# Substitutions in a minibinder against a ribosomal protein L11 C-terminal domain-containing protein

The target is a eukaryotic ribosomal protein L11 C-terminal domain-containing protein.

Target sequence: MPPKFDPSQVVDVFVRVTGGEVGAASSLAPKIGPLGLSPKKIGEDIAKETAKDWKGLRVTVKLTVQNRQAKVTVVPSAAALVIKALKEPERDRKKTKNIKHNGNISLDDVVEIAKVMRTRSMAKELAGTVKEILGTCVSVGCTVDGKDPKDLQQEISDGDVEVPQD

Starting binder sequence: GYSVLEEFFRFLERRGVDYDKAYRRYGRYDDNFLLFLDYFEDYGDEDPELRRALEEFMREYRRR

Here is the predicted structure of the unmutated complex.
């Protein structure tokens, strides 16, 4: 198996996965086989890297390939993080069911999600990223602090709700 | 001024990437770049030229 390119060059490969699951090697092989990587090994690395924070969620991973090795980085997804926050376990849940499509998260949850998403957000300040996450909450259908997320977006724009600066 | 997504579409036009296809699929997210990114990842690898352009745009835009 001769190398096609200079192995010391960095190549990014993007793969869509379900967190925590070892995907089919047939979907990985065309993308990474020519780079000298084992689809089985990389599939296991992806499953491990996505199992803790992204289990069951559809996310993209970035494989940074250099010298026939790959670093697995999860590309953060605002929708996935909102959905994850809606499903956050209670201390004892058998008696209370959260309504997934009508669920509620706190503004503090939104701020923490926004901090994670700062790496992908183009907003100048964290408050802009928070308003983007509130827009994701509109799309998902959840409330924030029991309010319509659109109302919170406006309150932040008006200065009525303070958001930490990054 | 232009939204971040509008700037991205202008970036595509300057590079000769298929602006009409991208706009038709994603143009409705004008004020929410992160929501656009979520939908972009759902269609992911169907257009590697568009992904390369997006990643380059984001790198350049963050530098101001």
């Amino acid at each position: 198996m001769p190398p096609k390119f200079d192995p010391s060059q960095v190549v990014d490969v993007f793969v869509r996965v379900t967190g925590g699951e070892v995907g089919a090697a047939s979907s990985l092989a065309p993308k990474i086989g020519p780079l000298g990587l084992s689809p089985k090994k990389i599939g296991e690395d992806i499953a491990k890297e996505t199992a803790k924070d992204w289990k069951g969620l559809r996310v993209t991973v970035k494989l940074t390939v250099q010298n026939r090795q790959a670093k697995v980085t999860v590309v953060p997804s605002a929708a996935a993080l909102v959905i994850k926050a809606l499903k956050e376990p209670e201390r004892d849940r058998k008696k209370t069911k959260n309504i997934k499509h009508n669920g509620n998260i706190s503004l503090d949850d939104v701020v923490e999600i926004a901090k994670v998403m700062r790496t992908r957000s183009m907003a100048k300040e964290l408050a802009g990223t928070v308003k983007e996450i509130l827009g994701t909450c509109v799309s998902v259908g959840c409330t924030v602090d029991g309010k319509d997320p659109k109302d919170l977006q406006q309150e932040i724009s008006d200065g009525d709700v303070e958001v930490p600066q990054d | 001024g232009y939204s971040v997504l509008e700037e991205f579409f202008r970036f595509l036009e300057r590079r000769g990437v298929d602006y009409d296809k991208a706009y038709r699929r994603y143009g409705r997210y004008d004020d929410n770049f992160l929501l656009f990114l979520d939908y972009f990842e759902d269609y992911g690898d169907e257009d590697p030229e568009l992904r390369r352009a997006l990643e380059e745009f984001m790198r350049e835009y963050r530098r101001r």

All structures and outcomes described here are computed predictions, and none is a measurement.

## V4P, L35E and Y39F

The first candidate changes three binder residues. In the starting design, V4 in helix 1 rests against target M122, while in helix 3, L35 lies against target S139 and Y39 grazes it.

The combination is predicted to bind more weakly, so the starting design remains the parent sequence. P4 still meets M122 and E35 forms a hydrogen bond with S139, but F39 makes no consistent contact, and binder R62 loses its hydrogen bond to the backbone of target S121. The new bond may not repay the cost of partly burying a charge, although the three effects cannot be separated.

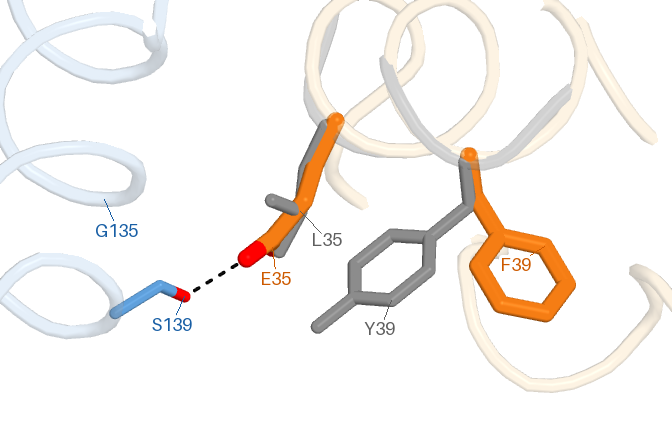
L35E and Y39F near target G135 and S139, with old side chains in gray, new ones in orange and target residues in blue. Only one of the repeated predictions is pictured each time, with dashes for its possible hydrogen bonds; some don't hold up in repeat predictions, and the text doesn't count them.

## V4A, L34S and D38P

Alongside V4, which touches target M122, this candidate replaces two helix 3 residues. L34 nestles among target M117, R120, S121 and E132, and D38 hydrogen-bonds to target S77 and the backbone of A78 and A79.

The calculation strongly disfavors the candidate, which is discarded. No reliable binding mode emerges. Serine gives up most of leucine's nonpolar surface, while proline removes the carboxylate and may distort the helix, so either could account for the loss.

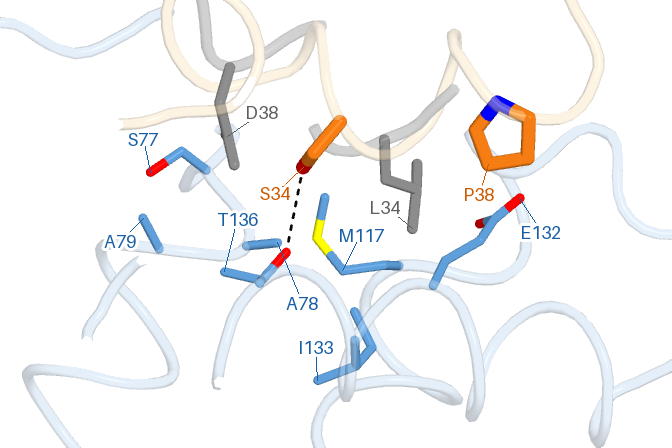
L34S and D38P with nearby target residues, including S77, A78, A79, M117 and E132.

## L37I

Binder L37, in helix 3, lies against target R120 and is exchanged here for its isomer, isoleucine.

Predicted affinity decreases sharply, and leucine is retained. The binder can no longer be placed with confidence. Because size and hydrophobicity hardly change, shape is the likely cause: isoleucine branches closer to the backbone and may fit less well against R120 or within the helix.

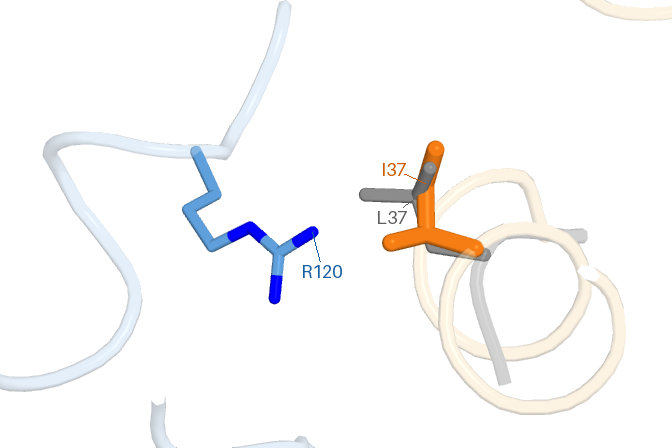
L37I beside target R120.

## L34A

This candidate shortens only binder L34, whose side chain contacts target M117, R120, S121 and E132 and whose backbone hydrogen-bonds to E132.

The substitution is predicted to be severely damaging and is not kept. The modelled complex has no dependable geometry. A methyl group probably leaves empty much of the space that leucine fills, which also suggests that L34S alone could have undermined the earlier triple substitution.

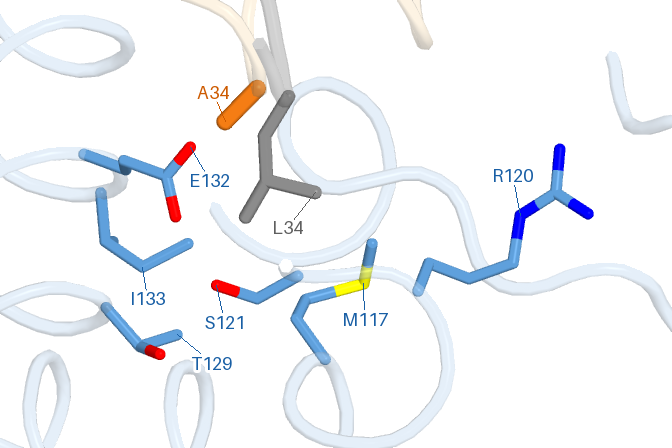
L34A, overlaid on the parent's pose, among target M117, R120, S121, T129, E132 and I133.

## R51M

In helix 4 of the binder, R51 leans on the ring of target F14. Methionine offers a similarly flexible side chain without the charge.

The candidate is predicted to bind far more weakly, leaving the parent sequence unchanged. Its placement is too uncertain for new contacts to explain the result. Arginine may supply a cation–π interaction with F14, or its charge may help organize the acidic binder surface.

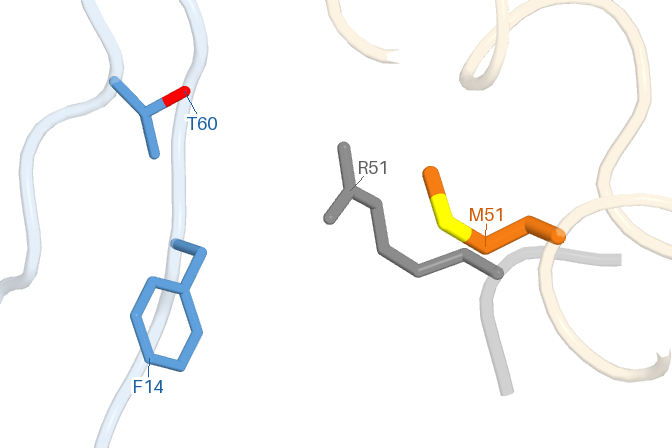
R51M near target F14 and T60.

## L35Q, D38M and R62Y

Of the binder residues replaced here, L35 touches target S139, and D38 hydrogen-bonds to target S77, A78 and A79. R62, late in helix 4, bonds to the backbone of target R118 and S121 and contacts M122.

This set is heavily disfavored by the calculation and is dropped. It yields no trustworthy complex. Methionine cannot reproduce the hydrogen bonds of aspartate, which is a plausible cause, but the other two substitutions may contribute.

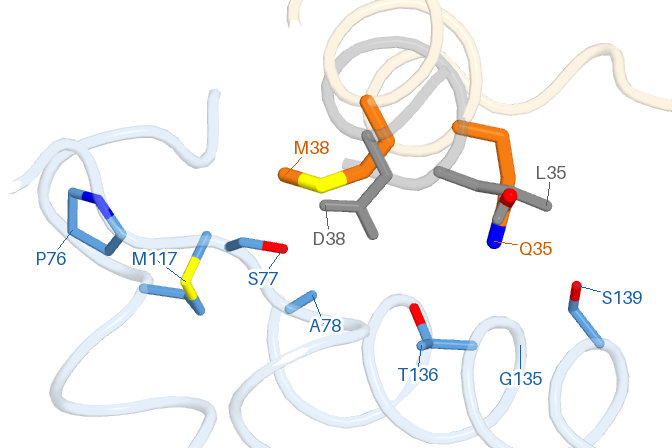
D38M and L35Q, superimposed on the parent's pose, with target residues including S77, A78, T136 and S139.

## F33H

Binder F33, at the start of helix 3, sets its ring against target M122 and makes a backbone hydrogen bond to target E132. Histidine puts a smaller, more polar ring in its place.

Predicted affinity decreases steeply, so phenylalanine stays. No well-defined bound arrangement is found. Aromatic character alone appears insufficient, perhaps because the methionine needs a broad hydrophobic partner.

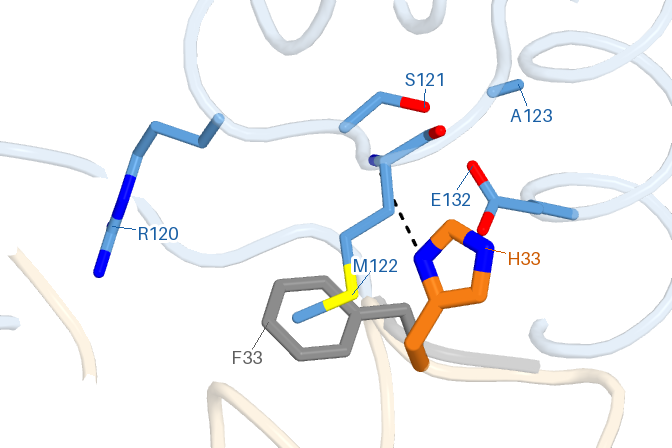
F33H with target R120, S121, M122, A123 and E132.

## F33N

The same binder ring, the neighbor of target M122, is now replaced by the short amide side chain of asparagine.

This substitution is also predicted to be highly damaging and is set aside. The binder again lacks a credible position. Both polar replacements could in principle keep the backbone bond to target E132, so the lost nonpolar bulk is the likelier explanation.

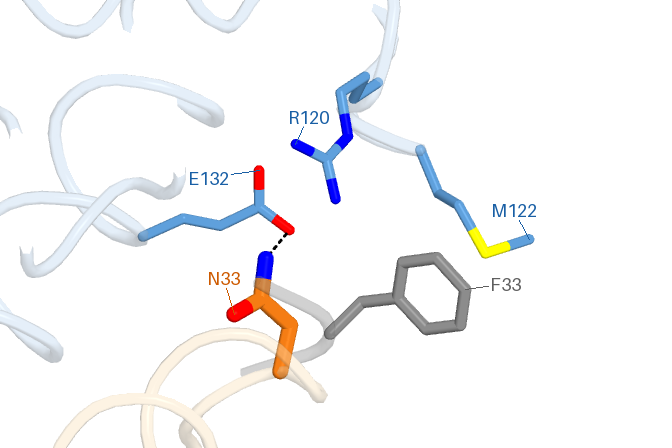
F33N with target R120, M122 and E132.

## V4A, D42A and R62G

This candidate trims three binder side chains. V4 contacts target M122, D42 in helix 3 forms a salt bridge with target R16, and R62 reaches M122 and the backbone of target R118 and S121.

The substitutions are predicted to be tolerated, with essentially no change, and the parent sequence is retained. A4 maintains contact with M122, whereas A42 only brushes R16 and G62 scarcely reaches M122. The polar interactions of D42 and R62 therefore seem dispensable, possibly because water competes for them.

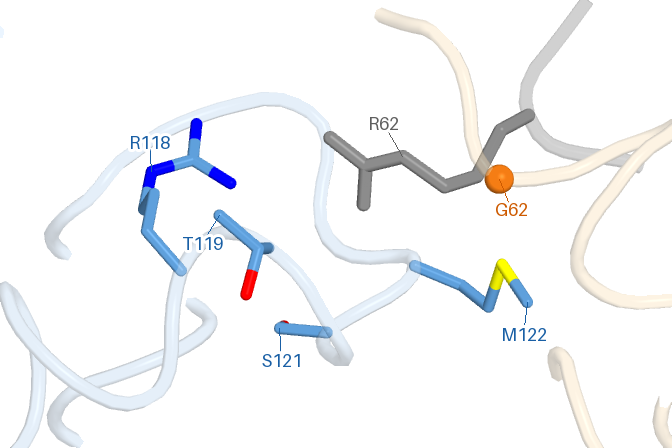
R62G near target R118, T119, S121 and M122.

## L35E, R51L and E55Q

In the parent sequence, L35 adjoins target S139, and both R51 and E55 of helix 4 rest on target F14. E55 also forms a salt bridge with target R120. Each substitution alters a charge.

Much weaker binding is predicted, and none of the three is carried forward. Contacts cannot be assigned reliably. The loss of R51 could suffice, given the result for R51M, although removing the salt bridge or adding a carboxylate at position 35 may also matter.

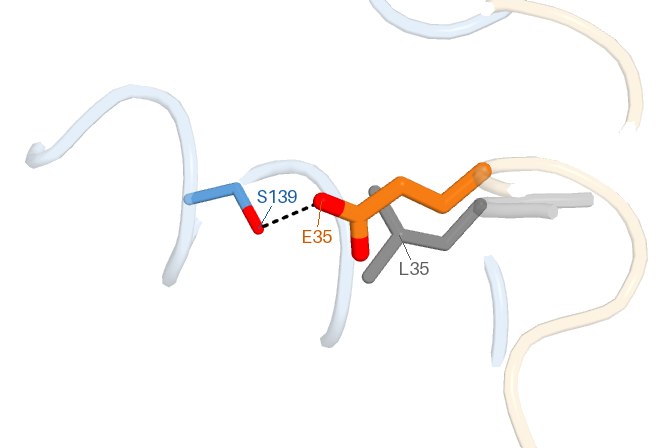
L35E beside target S139.

## V4P, F33W and D45V

Binder V4 and F33 both touch target M122, while D45 in helix 3 makes a salt bridge with target K31. They become proline, tryptophan and valine, respectively.

The candidate is predicted to bind more tightly and becomes the parent sequence. W33 lies against target S121 and M122, keeps its backbone bond to target E132, and adds a hydrogen bond to the backbone of target R120. V45 meets target F14, and binder F57 joins the group around M122. Meanwhile, binder L34 loses its backbone bond to E132, and binder R51 comes close to the like charge of R120.

Tryptophan plausibly suits this site because it adds a hydrogen-bond donor while preserving the large hydrophobic face that histidine and asparagine lack. The nonpolar contact of V45 may help too, and the gain cannot be assigned to any one substitution.

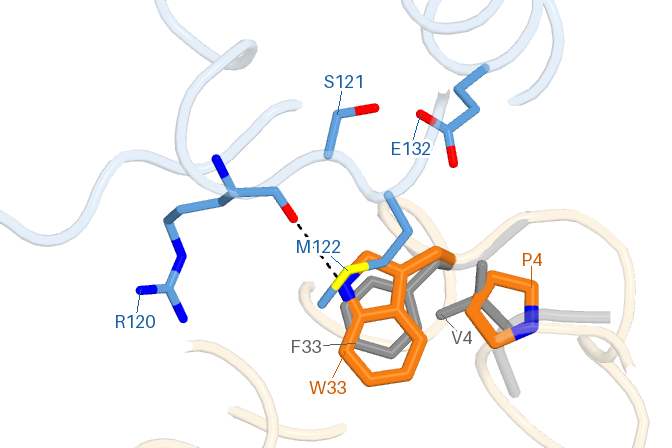
F33W and V4P with target R120, S121, M122 and E132.

## G44L

G44, in helix 3 of the new parent sequence, has no persistent contact with the target. This candidate gives it a leucine side chain.

The substitution is predicted to be advantageous and is incorporated into the parent sequence. L44 does not steadily engage the target either, and the salt bridge from binder D42 to target R16 disappears, so the contacts do not explain the gain. Leucine favors helices much more than glycine does, and may stabilize the one that carries much of the interface.

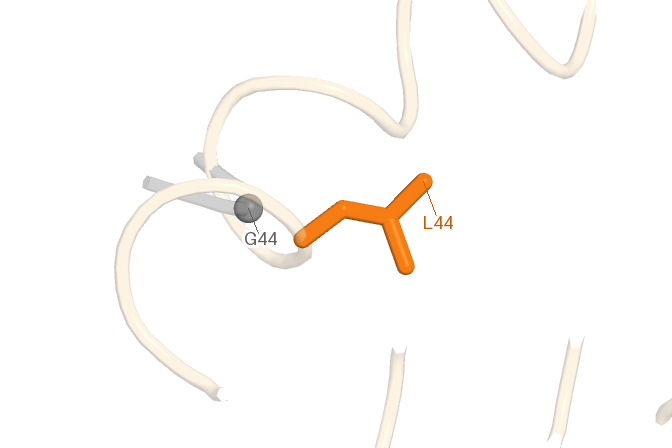
G44L, with no target residue close enough to be drawn.

## V17I

V17 lies in a binder loop and makes no regular contact with the target. Isoleucine enlarges it by one carbon.

Predicted affinity decreases, and valine is kept. I17 likewise stays off the target, but binder F57 loses its contact with target M122. The extra bulk may shift the binder's helices and so affect the interface indirectly.

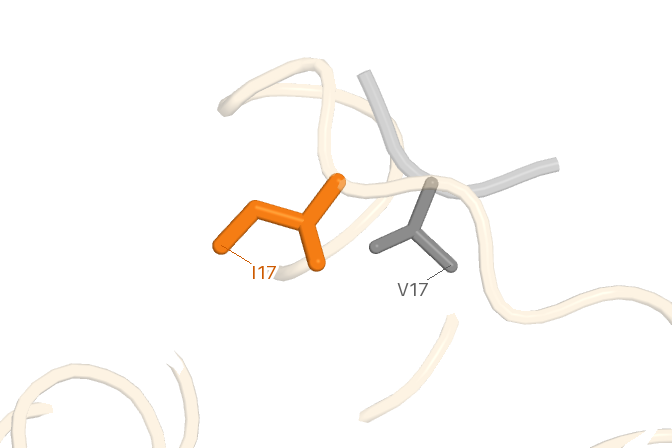
V17I, with no target residue near enough to appear.

## D20E

Binder D20, in helix 2, has no lasting partner on the target. Glutamate lengthens the side chain and conserves its charge.

Predicted affinity is about the same, and the parent sequence keeps D20. E20 also forms no stable target contact, consistent with a position where the length of an acidic side chain matters little.

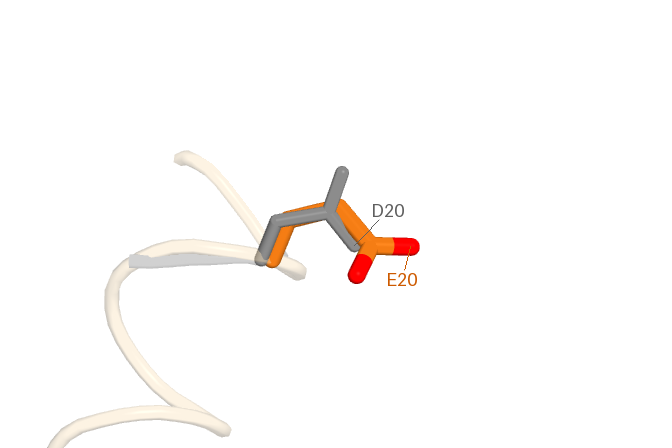
D20E, with no target residue within drawing range.

## D38I, E41S and M58D

In the current parent sequence, D38 hydrogen-bonds to the backbone of target A78 and A79. E41, a turn further along helix 3, touches and hydrogen-bonds to target T60, and M58 in helix 4 sits against target M122.

Replacing all three is predicted to be very damaging, and the candidate is not adopted. No convincing bound orientation remains. Isoleucine has no side-chain hydrogen-bond acceptor, serine may be too short to reach T60, and aspartate brings a charge into the hydrophobic group around M122. Any of these could be responsible.

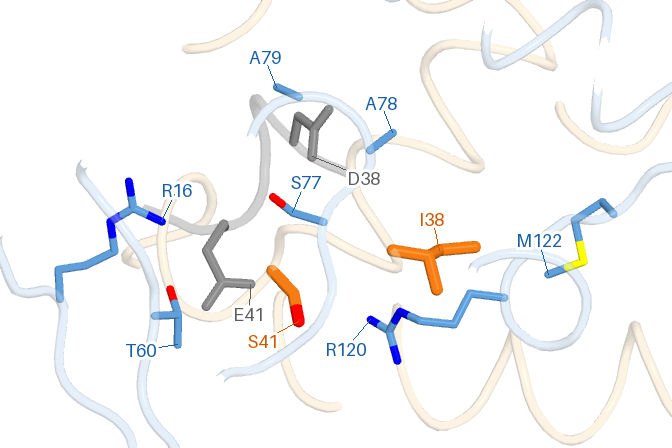
D38I and E41S, laid onto the parent's pose, with target residues including R16, T60, S77, A78 and A79.

## L34F

Binder L34 still occupies the space among target M117, R120, S121 and E132. Phenylalanine introduces a larger, rigid hydrophobic group.

The calculation strongly disfavors the substitution, so L34 remains. F34 keeps those neighbors and also reaches target A78 and I133. Binder E41 gains a contact with target R16, binder D42 regains its salt bridge there, and binder R62 meets target A123. However, binder N32, in the loop before helix 3, loses both its packing and its hydrogen bond with E132, and binder W33 loses its backbone bond to that residue. The ring probably pushes the start of the helix away from E132, at a cost the added contacts do not offset.

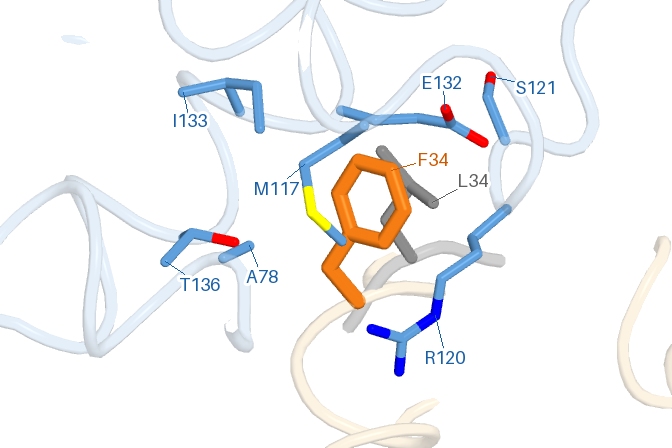
L34F among target A78, M117, R120, S121, E132, I133 and T136.

## The design with V4P, F33W, G44L and D45V

The best design overall carries these four substitutions. It is predicted to bind far more tightly than the starting design, and its interface is modelled with confidence.

Final binder sequence: GYSPLEEFFRFLERRGVDYDKAYRRYGRYDDNWLLFLDYFEDYLVEDPELRRALEEFMREYRRR

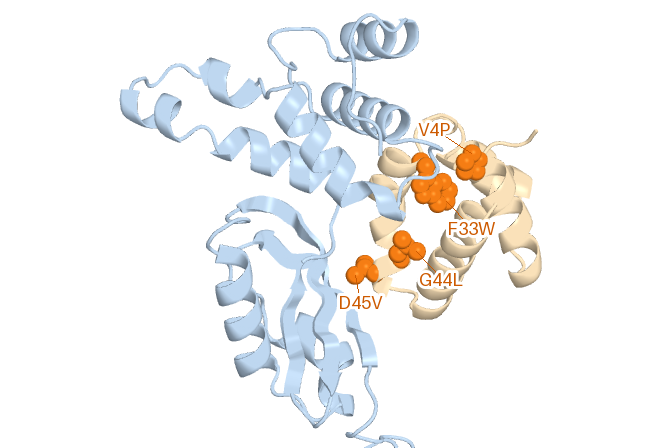
The whole final complex, with the target in pale blue, the binder in pale orange and the side chains that differ from the start as orange spheres.

## What the predictions favor against this target

The predictions favor a closely fitted hydrophobic surface against target M117, R120, S121 and M122. Binder position 33 needs a large, mostly nonpolar aromatic side chain, with tryptophan in the best design. Leucine is preferred at 34, over both smaller and larger residues, and at 37, even over isoleucine. Binder P4, F57, M58 and Y61 complete the group around M122, while N32 and the W33 backbone hold the start of helix 3 against target E132.

Beside target F14, arginine is favored at binder position 51, despite the nearby positive charge of target R120. Binder D38, E41 and E55 provide acidic partners for the target's A78–A79 backbone, T60 and R120, respectively. They appear worth keeping, although each is tested only in combination. In the final model, binder V45 also covers target F14, V15 and R16, and binder E46 pairs with target K31. Leucine is favored over glycine at binder position 44, possibly through helix stability, whereas the side chains of D42 and R62 seem to contribute little.

The calculations argue against small polar residues at binder position 33, changes of size or branching at 34 and 37, and neutral replacements for R51. They also caution against gaining extra contacts at the expense of the hydrogen bonds to target E132.